Designing an antibody Fv against a Prevotella GatB/YqeY protein

The target is a GatB/YqeY domain-containing protein from Prevotella.

Target sequence: MIHAQIDELIRNAMKAHENDKRDVLRLIKTEFLKYNTSKEGAGKEMDEEKEFAILKKMVAQRQDAIAQYNKANRPELAEKERKELDIISGFLPAVPTEEELTACAKSVIEARPEANMGIIIKEVKAQLPMADGKTLAGIVRGLLN

Starting Fv, numbered sequentially along each chain: VH: EVQLQQSGPELVQPGASVKISCKTSGYDFTSSIMHWVKQSHGKSLEWIGGIRIIFDKTSYKQSFKDKATLTVDKSSSTAYMELNSLTSEDSAVYYCATLTLKYWGQGTLVTVSA VL: DILLTQSPAILSVSPGERVSFSCRASQSVGNNLHWFQQRINGSPRLLIEYTSASVSGIPSRFSGSGSGTDFTLTINSVESEDIADYYCQQDYNGRPTFGSGTKLEIK

Predicted complex (target, then binder):
Amino acid sequence: MIHAQIDELIRNAMKAHENDKRDVLRLIKTEFLKYNTSKEGAGKEMDEEKEFAILKKMVAQRQDAIAQYNKANRPELAEKERKELDIISGFLPAVPTEEELTACAKSVIEARPEANMGIIIKEVKAQLPMADGKTLAGIVRGLLN
Amino acid sequence: EVQLQQSGPELVQPGASVKISCKTSGYDFTSSIMHWVKQSHGKSLEWIGGIRIIFDKTSYKQSFKDKATLTVDKSSSTAYMELNSLTSEDSAVYYCATLTLKYWGQGTLVTVSA
Amino acid sequence: DILLTQSPAILSVSPGERVSFSCRASQSVGNNLHWFQQRINGSPRLLIEYTSASVSGIPSRFSGSGSGTDFTLTINSVESEDIADYYCQQDYNGRPTFGSGTKLEIK
Repeated sequence: MIHAQIDELIRNAMKAHENDKRDVLRLIKTEFLKYNTSKEGAGKEMDEEKEFAILKKMVAQRQDAIAQYNKANRPELAEKERKELDIISGFLPAVPTEEELTACAKSVIEARPEANMGIIIKEVKAQLPMADGKTLAGIVRGLLN
Repeated sequence: EVQLQQSGPELVQPGASVKISCKTSGYDFTSSIMHWVKQSHGKSLEWIGGIRIIFDKTSYKQSFKDKATLTVDKSSSTAYMELNSLTSEDSAVYYCATLTLKYWGQGTLVTVSA
Repeated sequence: DILLTQSPAILSVSPGERVSFSCRASQSVGNNLHWFQQRINGSPRLLIEYTSASVSGIPSRFSGSGSGTDFTLTINSVESEDIADYYCQQDYNGRPTFGSGTKLEIK
């Protein structure tokens, strides 16, 4: 769980004098704290799916910033965002392949033959938090026919 | 200035291994993702795999899982790819690339002689 | 893996003509579709990222458009220096793939 490691990662970046990494890690910690103090997140432990959702949003923000700075002919700012994007992206594992999603969905269906599509999707996402929802839904629908 | 400098060309015999280096400068290597890409003569680019350096975690295209091994040396800001059990089908130019595939090395030609 | 199909394999045009390169993805990649130029003996050079955002230093004659599964790179007035192979690339799922490429030739 990234949120449990974030303070150690910040300390290690400080010791190594990795200023850009340290600054991005602090931004990640801030986003996790915002969730933990929000109405939605208060009183809950953050799970891996929520961590990845927050990180994906941070990635999308940098992607948009790169595009906007290039349009404004501000390449130095676009490159700063690109470096941050690469750092944040390093926390995200690859999205499961269709083969991996199918194998996981079959296992869930086998273990819970009475489960509806929504329950199966939820359990697959718990095991594979990077699962693409649209792809997974199509796979589960096909398996239940 | 972001720079990726790859090791020079390799001429090797079938069955051998080769280790290609990619020395980097001008950015935060240890927090980045390094990608490796194959290009056979006259053919398209094929992603081999990547290493998420902060976690020392690799991802490989399925066809390369038993062919390539990605490593890094953080102290020298250098990434490596080892190719094993070489055949003529492994003859290609190999690239390292980073920062969302914007910055590329110059390529390393690997030739597997008969 | 997400398959990217480029068409046509070869475009042959005269200087000053408008050309379009097509890339079709086997599943939606959102806007996570990028275009590269590769000249003879050169490394790939990023031209357009995130469908339509030109990289700094790329001539304004290059533009990108599309969404989901259908994407287009356009050169609105081809110059002789544009002789190259052109590749689309996606990284929607952390497993990058490249298209088969389109070779641009100048008559």

Every structure and every change in binding here is a computed prediction, unconfirmed by experiment.

The first variant, heavy-chain S32R/I33V in CDR-H1, gives a predicted loss against the starting design, our initial reference. Arg32 brings a positive charge near target Lys83, while the shorter Val33 gives up isoleucine's packing on target Ser89 and Gly90 and its backbone hydrogen bond to Asp86. Heavy-chain Thr100 also loses its bond to that aspartate. Either swap could be responsible.

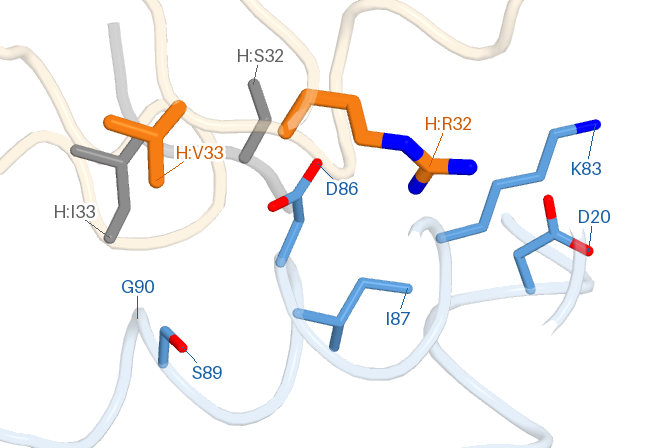
Heavy-chain S32R/I33V near target Lys83 and Asp86, with old side chains gray, new ones orange and target residues blue. In every panel, a dashed line is a polar contact in that particular model; a bond that most other predictions lack is treated as absent in the text.

Heavy-chain T30N, in the same loop, leaves predicted binding about level. Asparagine, like threonine, hydrogen-bonds to target Glu18, so one small polar residue seems able to replace another. The reference stays.

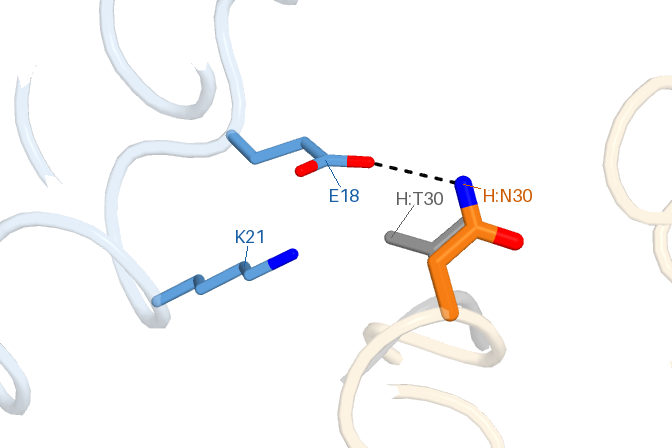
Heavy-chain T30N beside target Glu18 and Lys21.

Light-chain A53I in CDR-L2 makes no clear predicted difference. Alanine rests against target Ala67, whereas the bulkier isoleucine only grazes Gln63, Ile66, Asn70 and Arg82. Heavy-chain contacts both form and break, perhaps cancelling out.

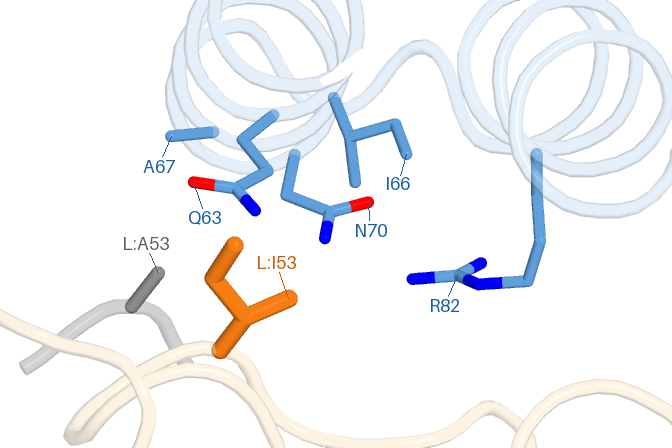
Light-chain A53I among target Gln63, Ile66, Ala67, Asn70 and Arg82.

Light-chain N93G in CDR-L3 brings a predicted gain and becomes the reference. The backbone-to-backbone hydrogen bond with target Val95 survives, while asparagine's packing there disappears. The contacts alone do not explain the gain, though glycine's flexibility may let the loop make that bond with less strain.

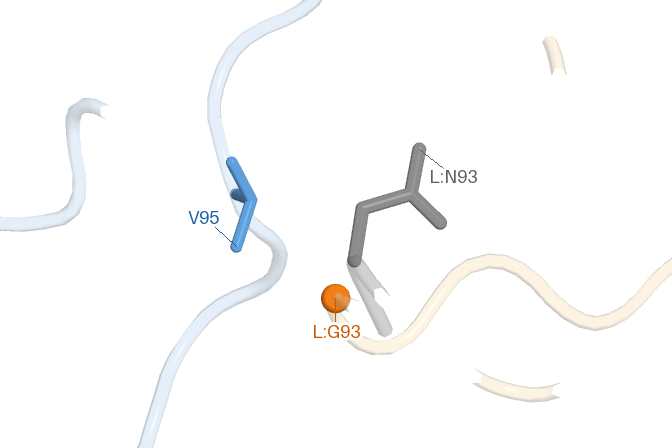
Light-chain N93G beside target Val95.

With heavy-chain L99G in CDR-H3, the result is a predicted loss. Leucine lies across target Arg82, Lys83 and Asp86, but glycine keeps no lasting contact. Heavy-chain Ile33 and Thr100 also lose their backbone bonds to target Asp86, suggesting that leucine both covers this helix and steadies the loops against it.

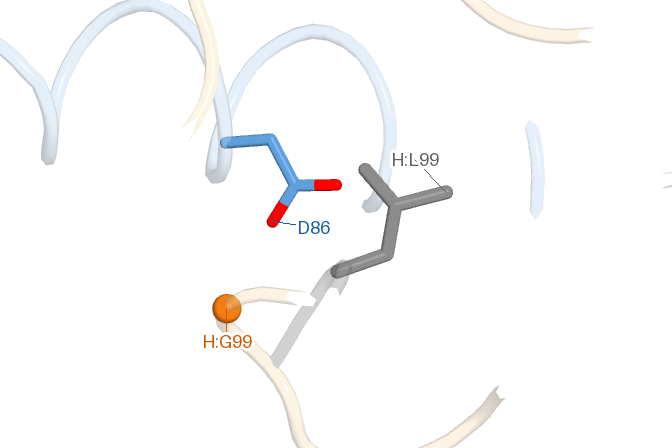
Heavy-chain L99G near target Asp86, with the old binder laid onto the new pose.

Light-chain S56Y in CDR-L2 is predicted to be roughly neutral. The ring touches target Pro75, as serine does, so its bulk finds no new partner. Light-chain Glu49 loses its hydrogen bond to target Asn70, with little apparent net cost.

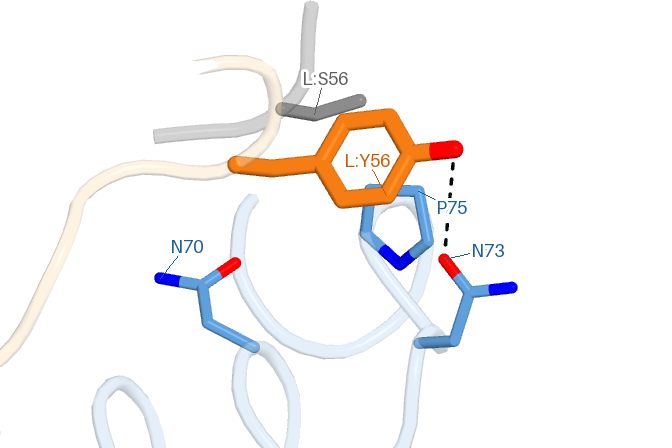
Light-chain S56Y near target Asn70, Asn73 and Pro75.

Light-chain E49K, a framework swap, causes a large predicted loss. Glutamate forms a salt bridge with target Arg82, hydrogen-bonds to Asn70 and touches Ile66. The variant cannot be placed reliably on the target, so its contacts are unknown. A likely cause is that lysine turns attraction to the arginine into repulsion.

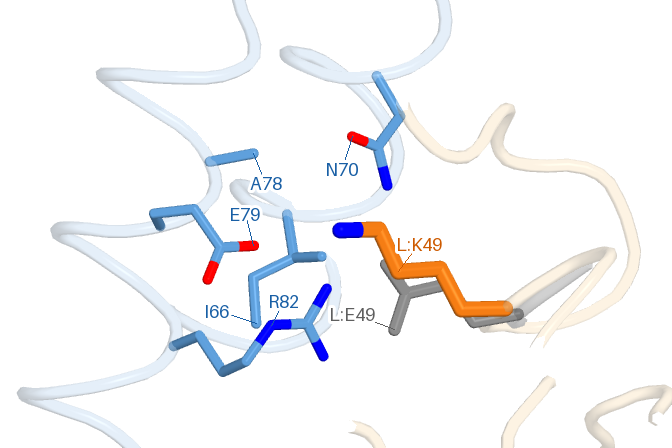
Light-chain E49K laid onto the earlier design's pose, near target Ile66, Asn70 and Arg82.

Heavy-chain R52Q/I54L in CDR-H2 yields a predicted gain, and both swaps join the reference. Arg52 bonds to the backbone of target Gly90 and reaches Leu92 and Pro93; Gln52 still touches Gly90 but bonds to the Asp86 backbone. Ile54 contacts target Lys21 and Phe91, whereas Leu54 meets Glu18, Lys21 and Ile87 and adds a backbone hydrogen bond to that lysine. Nearby, heavy-chain Lys57 gains a bond to the backbone of target Leu92, while heavy-chain Thr30 loses its bonds. The loop may sit better overall, but neither swap can be credited alone.

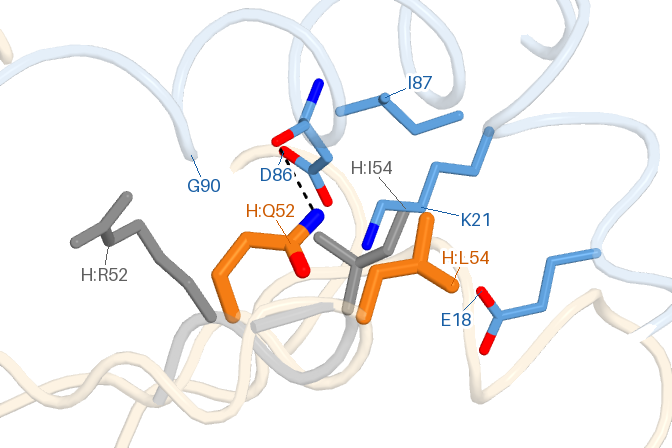
Heavy-chain R52Q/I54L near target Lys21, Asp86 and Gly90, with the old binder laid onto the new pose.

Predicted binding holds about steady with heavy-chain K102Y in CDR-H3. Lysine forms a salt bridge with target Glu79 but also sits near the positive Arg82. Tyrosine still leans on that arginine and removes both attraction and repulsion, plausibly an even trade. The reference keeps lysine.

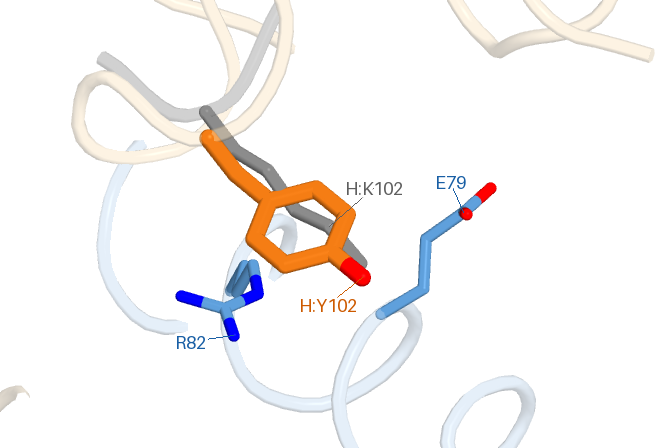
Heavy-chain K102Y beside target Glu79 and Arg82.

Heavy-chain F55M in CDR-H2 produces a predicted gain and is carried forward. Phenylalanine touches target Lys21, Ile87, Gly90 and Phe91, while methionine settles against Leu9 and Phe91. A flexible nonpolar chain may fit this hydrophobic pair better than a rigid ring. Heavy-chain Thr30 also regains a hydrogen bond to target Lys21, although heavy-chain Gln52 loses its bond to target Asp86.

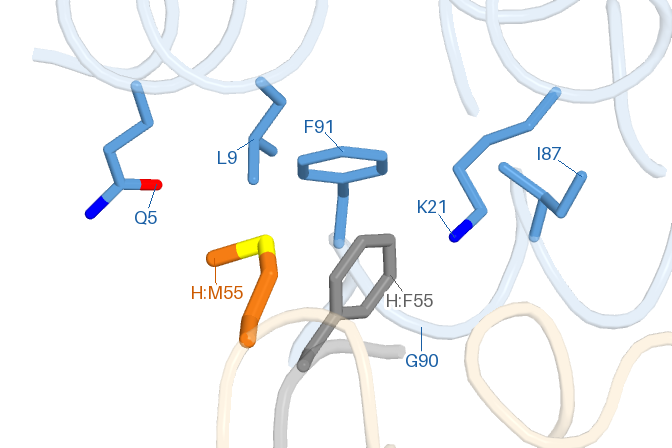
Heavy-chain F55M among target Leu9, Lys21, Ile87 and Phe91.

A predicted loss follows heavy-chain T30V. Valine resembles threonine in shape but lacks the hydroxyl, so the bond to target Lys21 gives way to a glancing contact with Glu18. Heavy-chain Leu99 and Thr100 lose their backbone bonds to target Asp86 too. Since asparagine is tolerated in the starting design, hydrogen bonding appears to be what matters here.

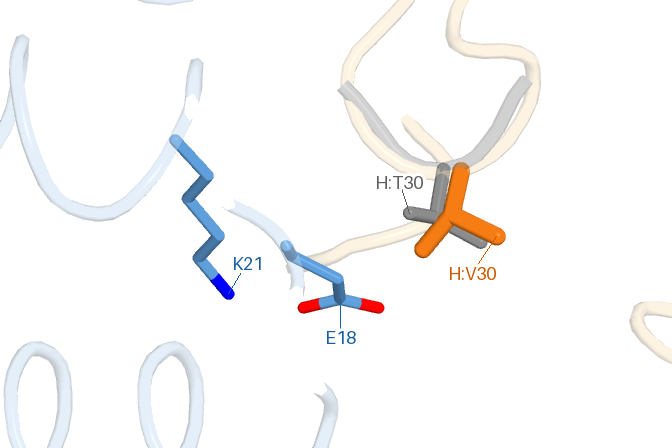
Heavy-chain T30V beside target Glu18 and Lys21.

Heavy-chain S31V/I33N leads to a large predicted loss. Val31 adds target Lys21 to serine's contact with Ile87, and Asn33 adds hydrogen bonds to target Asp86 beyond isoleucine's backbone bond. Yet heavy-chain Thr30, Lys57 and Leu99 lose bonds to target Lys21, Gly90 and Asp86, respectively. New local contacts may therefore come at the neighbours' expense, though the two swaps cannot be separated.

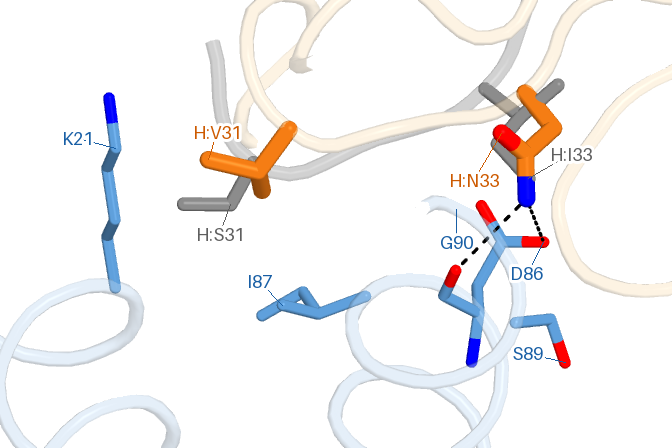
Heavy-chain S31V/I33N near target Lys21, Asp86 and Ile87.

Light-chain S56T shows neither a clear predicted gain nor a loss. Threonine meets target Pro75 just as serine and tyrosine do, which suggests that size matters little at this position.

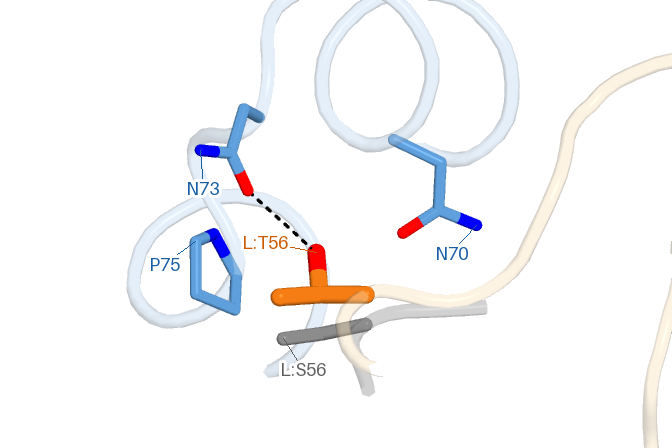
Light-chain S56T near target Asn70, Asn73 and Pro75.

For heavy-chain S31P, the predicted loss is large. Proline keeps serine's contact with target Ile87 and adds Asp20 and Lys83, but the bonds from heavy-chain Thr30 to target Lys21 and from heavy-chain Leu99 to target Asp86 vanish. The Val31 variant loses these as well, so a larger nonpolar residue may displace CDR-H1, with proline's rigid backbone a further possible burden.

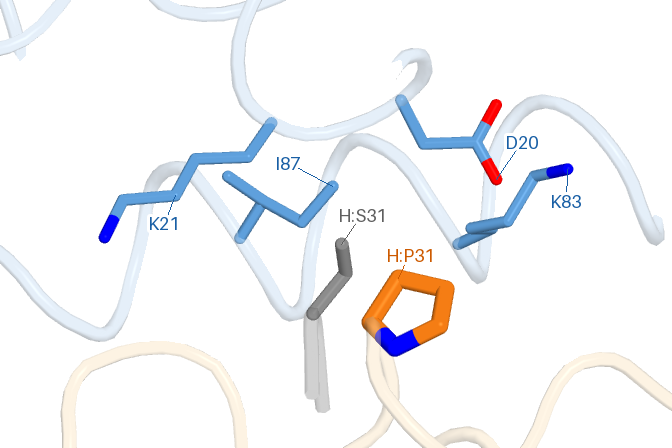
Heavy-chain S31P among target Asp20, Lys21, Lys83 and Ile87.

Light-chain R95V in CDR-L3 leaves predicted binding essentially unchanged. Arginine touches target Ala94, bonds to the backbone of target Val95 and pairs with Glu100; valine keeps none of this. Nearby shifts may compensate: light-chain Ile2 meets target Thr97, and light-chain Gly94 takes over its neighbour Gly93's backbone bond. Arginine stays in the reference.

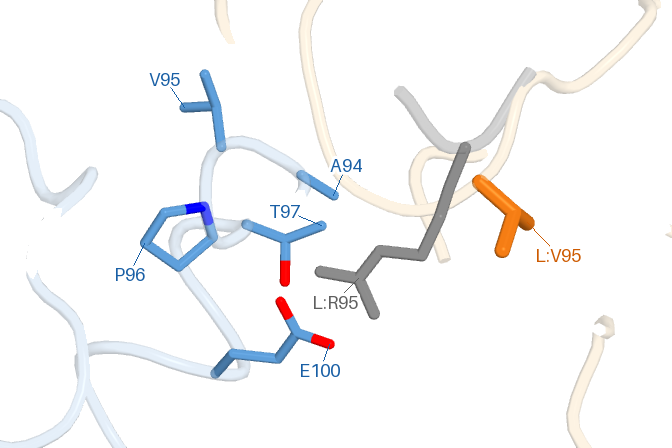
Light-chain R95V near target Ala94, Val95 and Glu100.

Heavy-chain L54R incurs a large predicted loss. In the current reference, leucine lies against target Lys21 and Phe91. Arginine leaves the phenylalanine and puts positive charge beside the lysine, while heavy-chain Met55 loses contact with target Leu9. Repulsion and poorer hydrophobic packing probably both contribute.

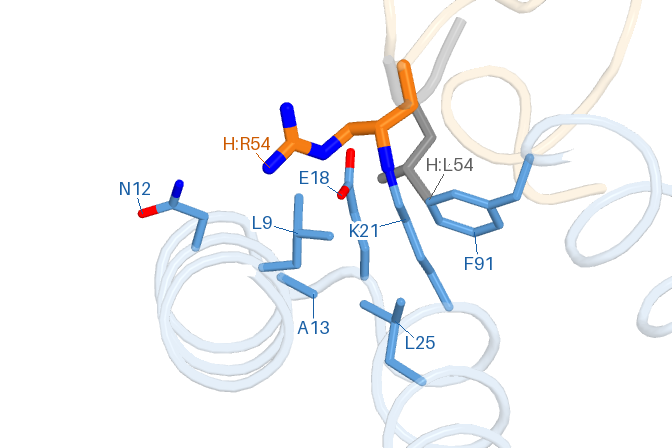
Heavy-chain L54R near target Leu9, Lys21 and Phe91.

The best design overall combines light-chain N93G with heavy-chain R52Q/I54L/F55M. It shows a large predicted gain over the start, and its interface is modelled with confidence.

Final design: VH: EVQLQQSGPELVQPGASVKISCKTSGYDFTSSIMHWVKQSHGKSLEWIGGIQILMDKTSYKQSFKDKATLTVDKSSSTAYMELNSLTSEDSAVYYCATLTLKYWGQGTLVTVSA VL: DILLTQSPAILSVSPGERVSFSCRASQSVGNNLHWFQQRINGSPRLLIEYTSASVSGIPSRFSGSGSGTDFTLTINSVESEDIADYYCQQDYGGRPTFGSGTKLEIK

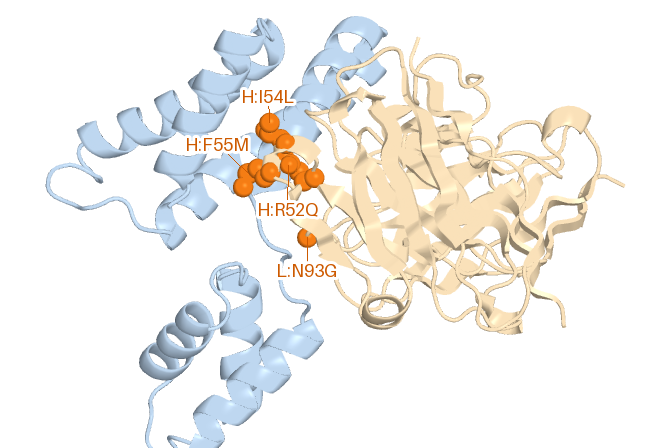
The final complex, with the target pale blue, the binder pale orange and side chains changed from the start as orange spheres.

Against this target, the predictions favor a binder that holds the helix bearing Arg82 and Asp86. Heavy-chain Ile33, Leu99 and Thr100 offer backbone hydrogen bonds to the aspartate, with leucine's bulk apparently supporting them, and acidic light-chain Glu49 pairs with the arginine. Near target Leu9 and Phe91, they favor nonpolar heavy-chain Met55 and Leu54, the latter introduced together with Gln52. They also favor a hydrogen-bonding side chain at heavy-chain position 30, a small serine at 31, and glycine at light-chain position 93.

The predictions disfavor new positive charge beside target Lys21 or Arg82, and possibly Lys83. They also argue against stripping the side chain from heavy-chain Leu99 or placing proline at heavy-chain position 31. Light-chain positions 53, 56 and 95 and heavy-chain position 102 tolerate the swaps tried, without a predicted gain.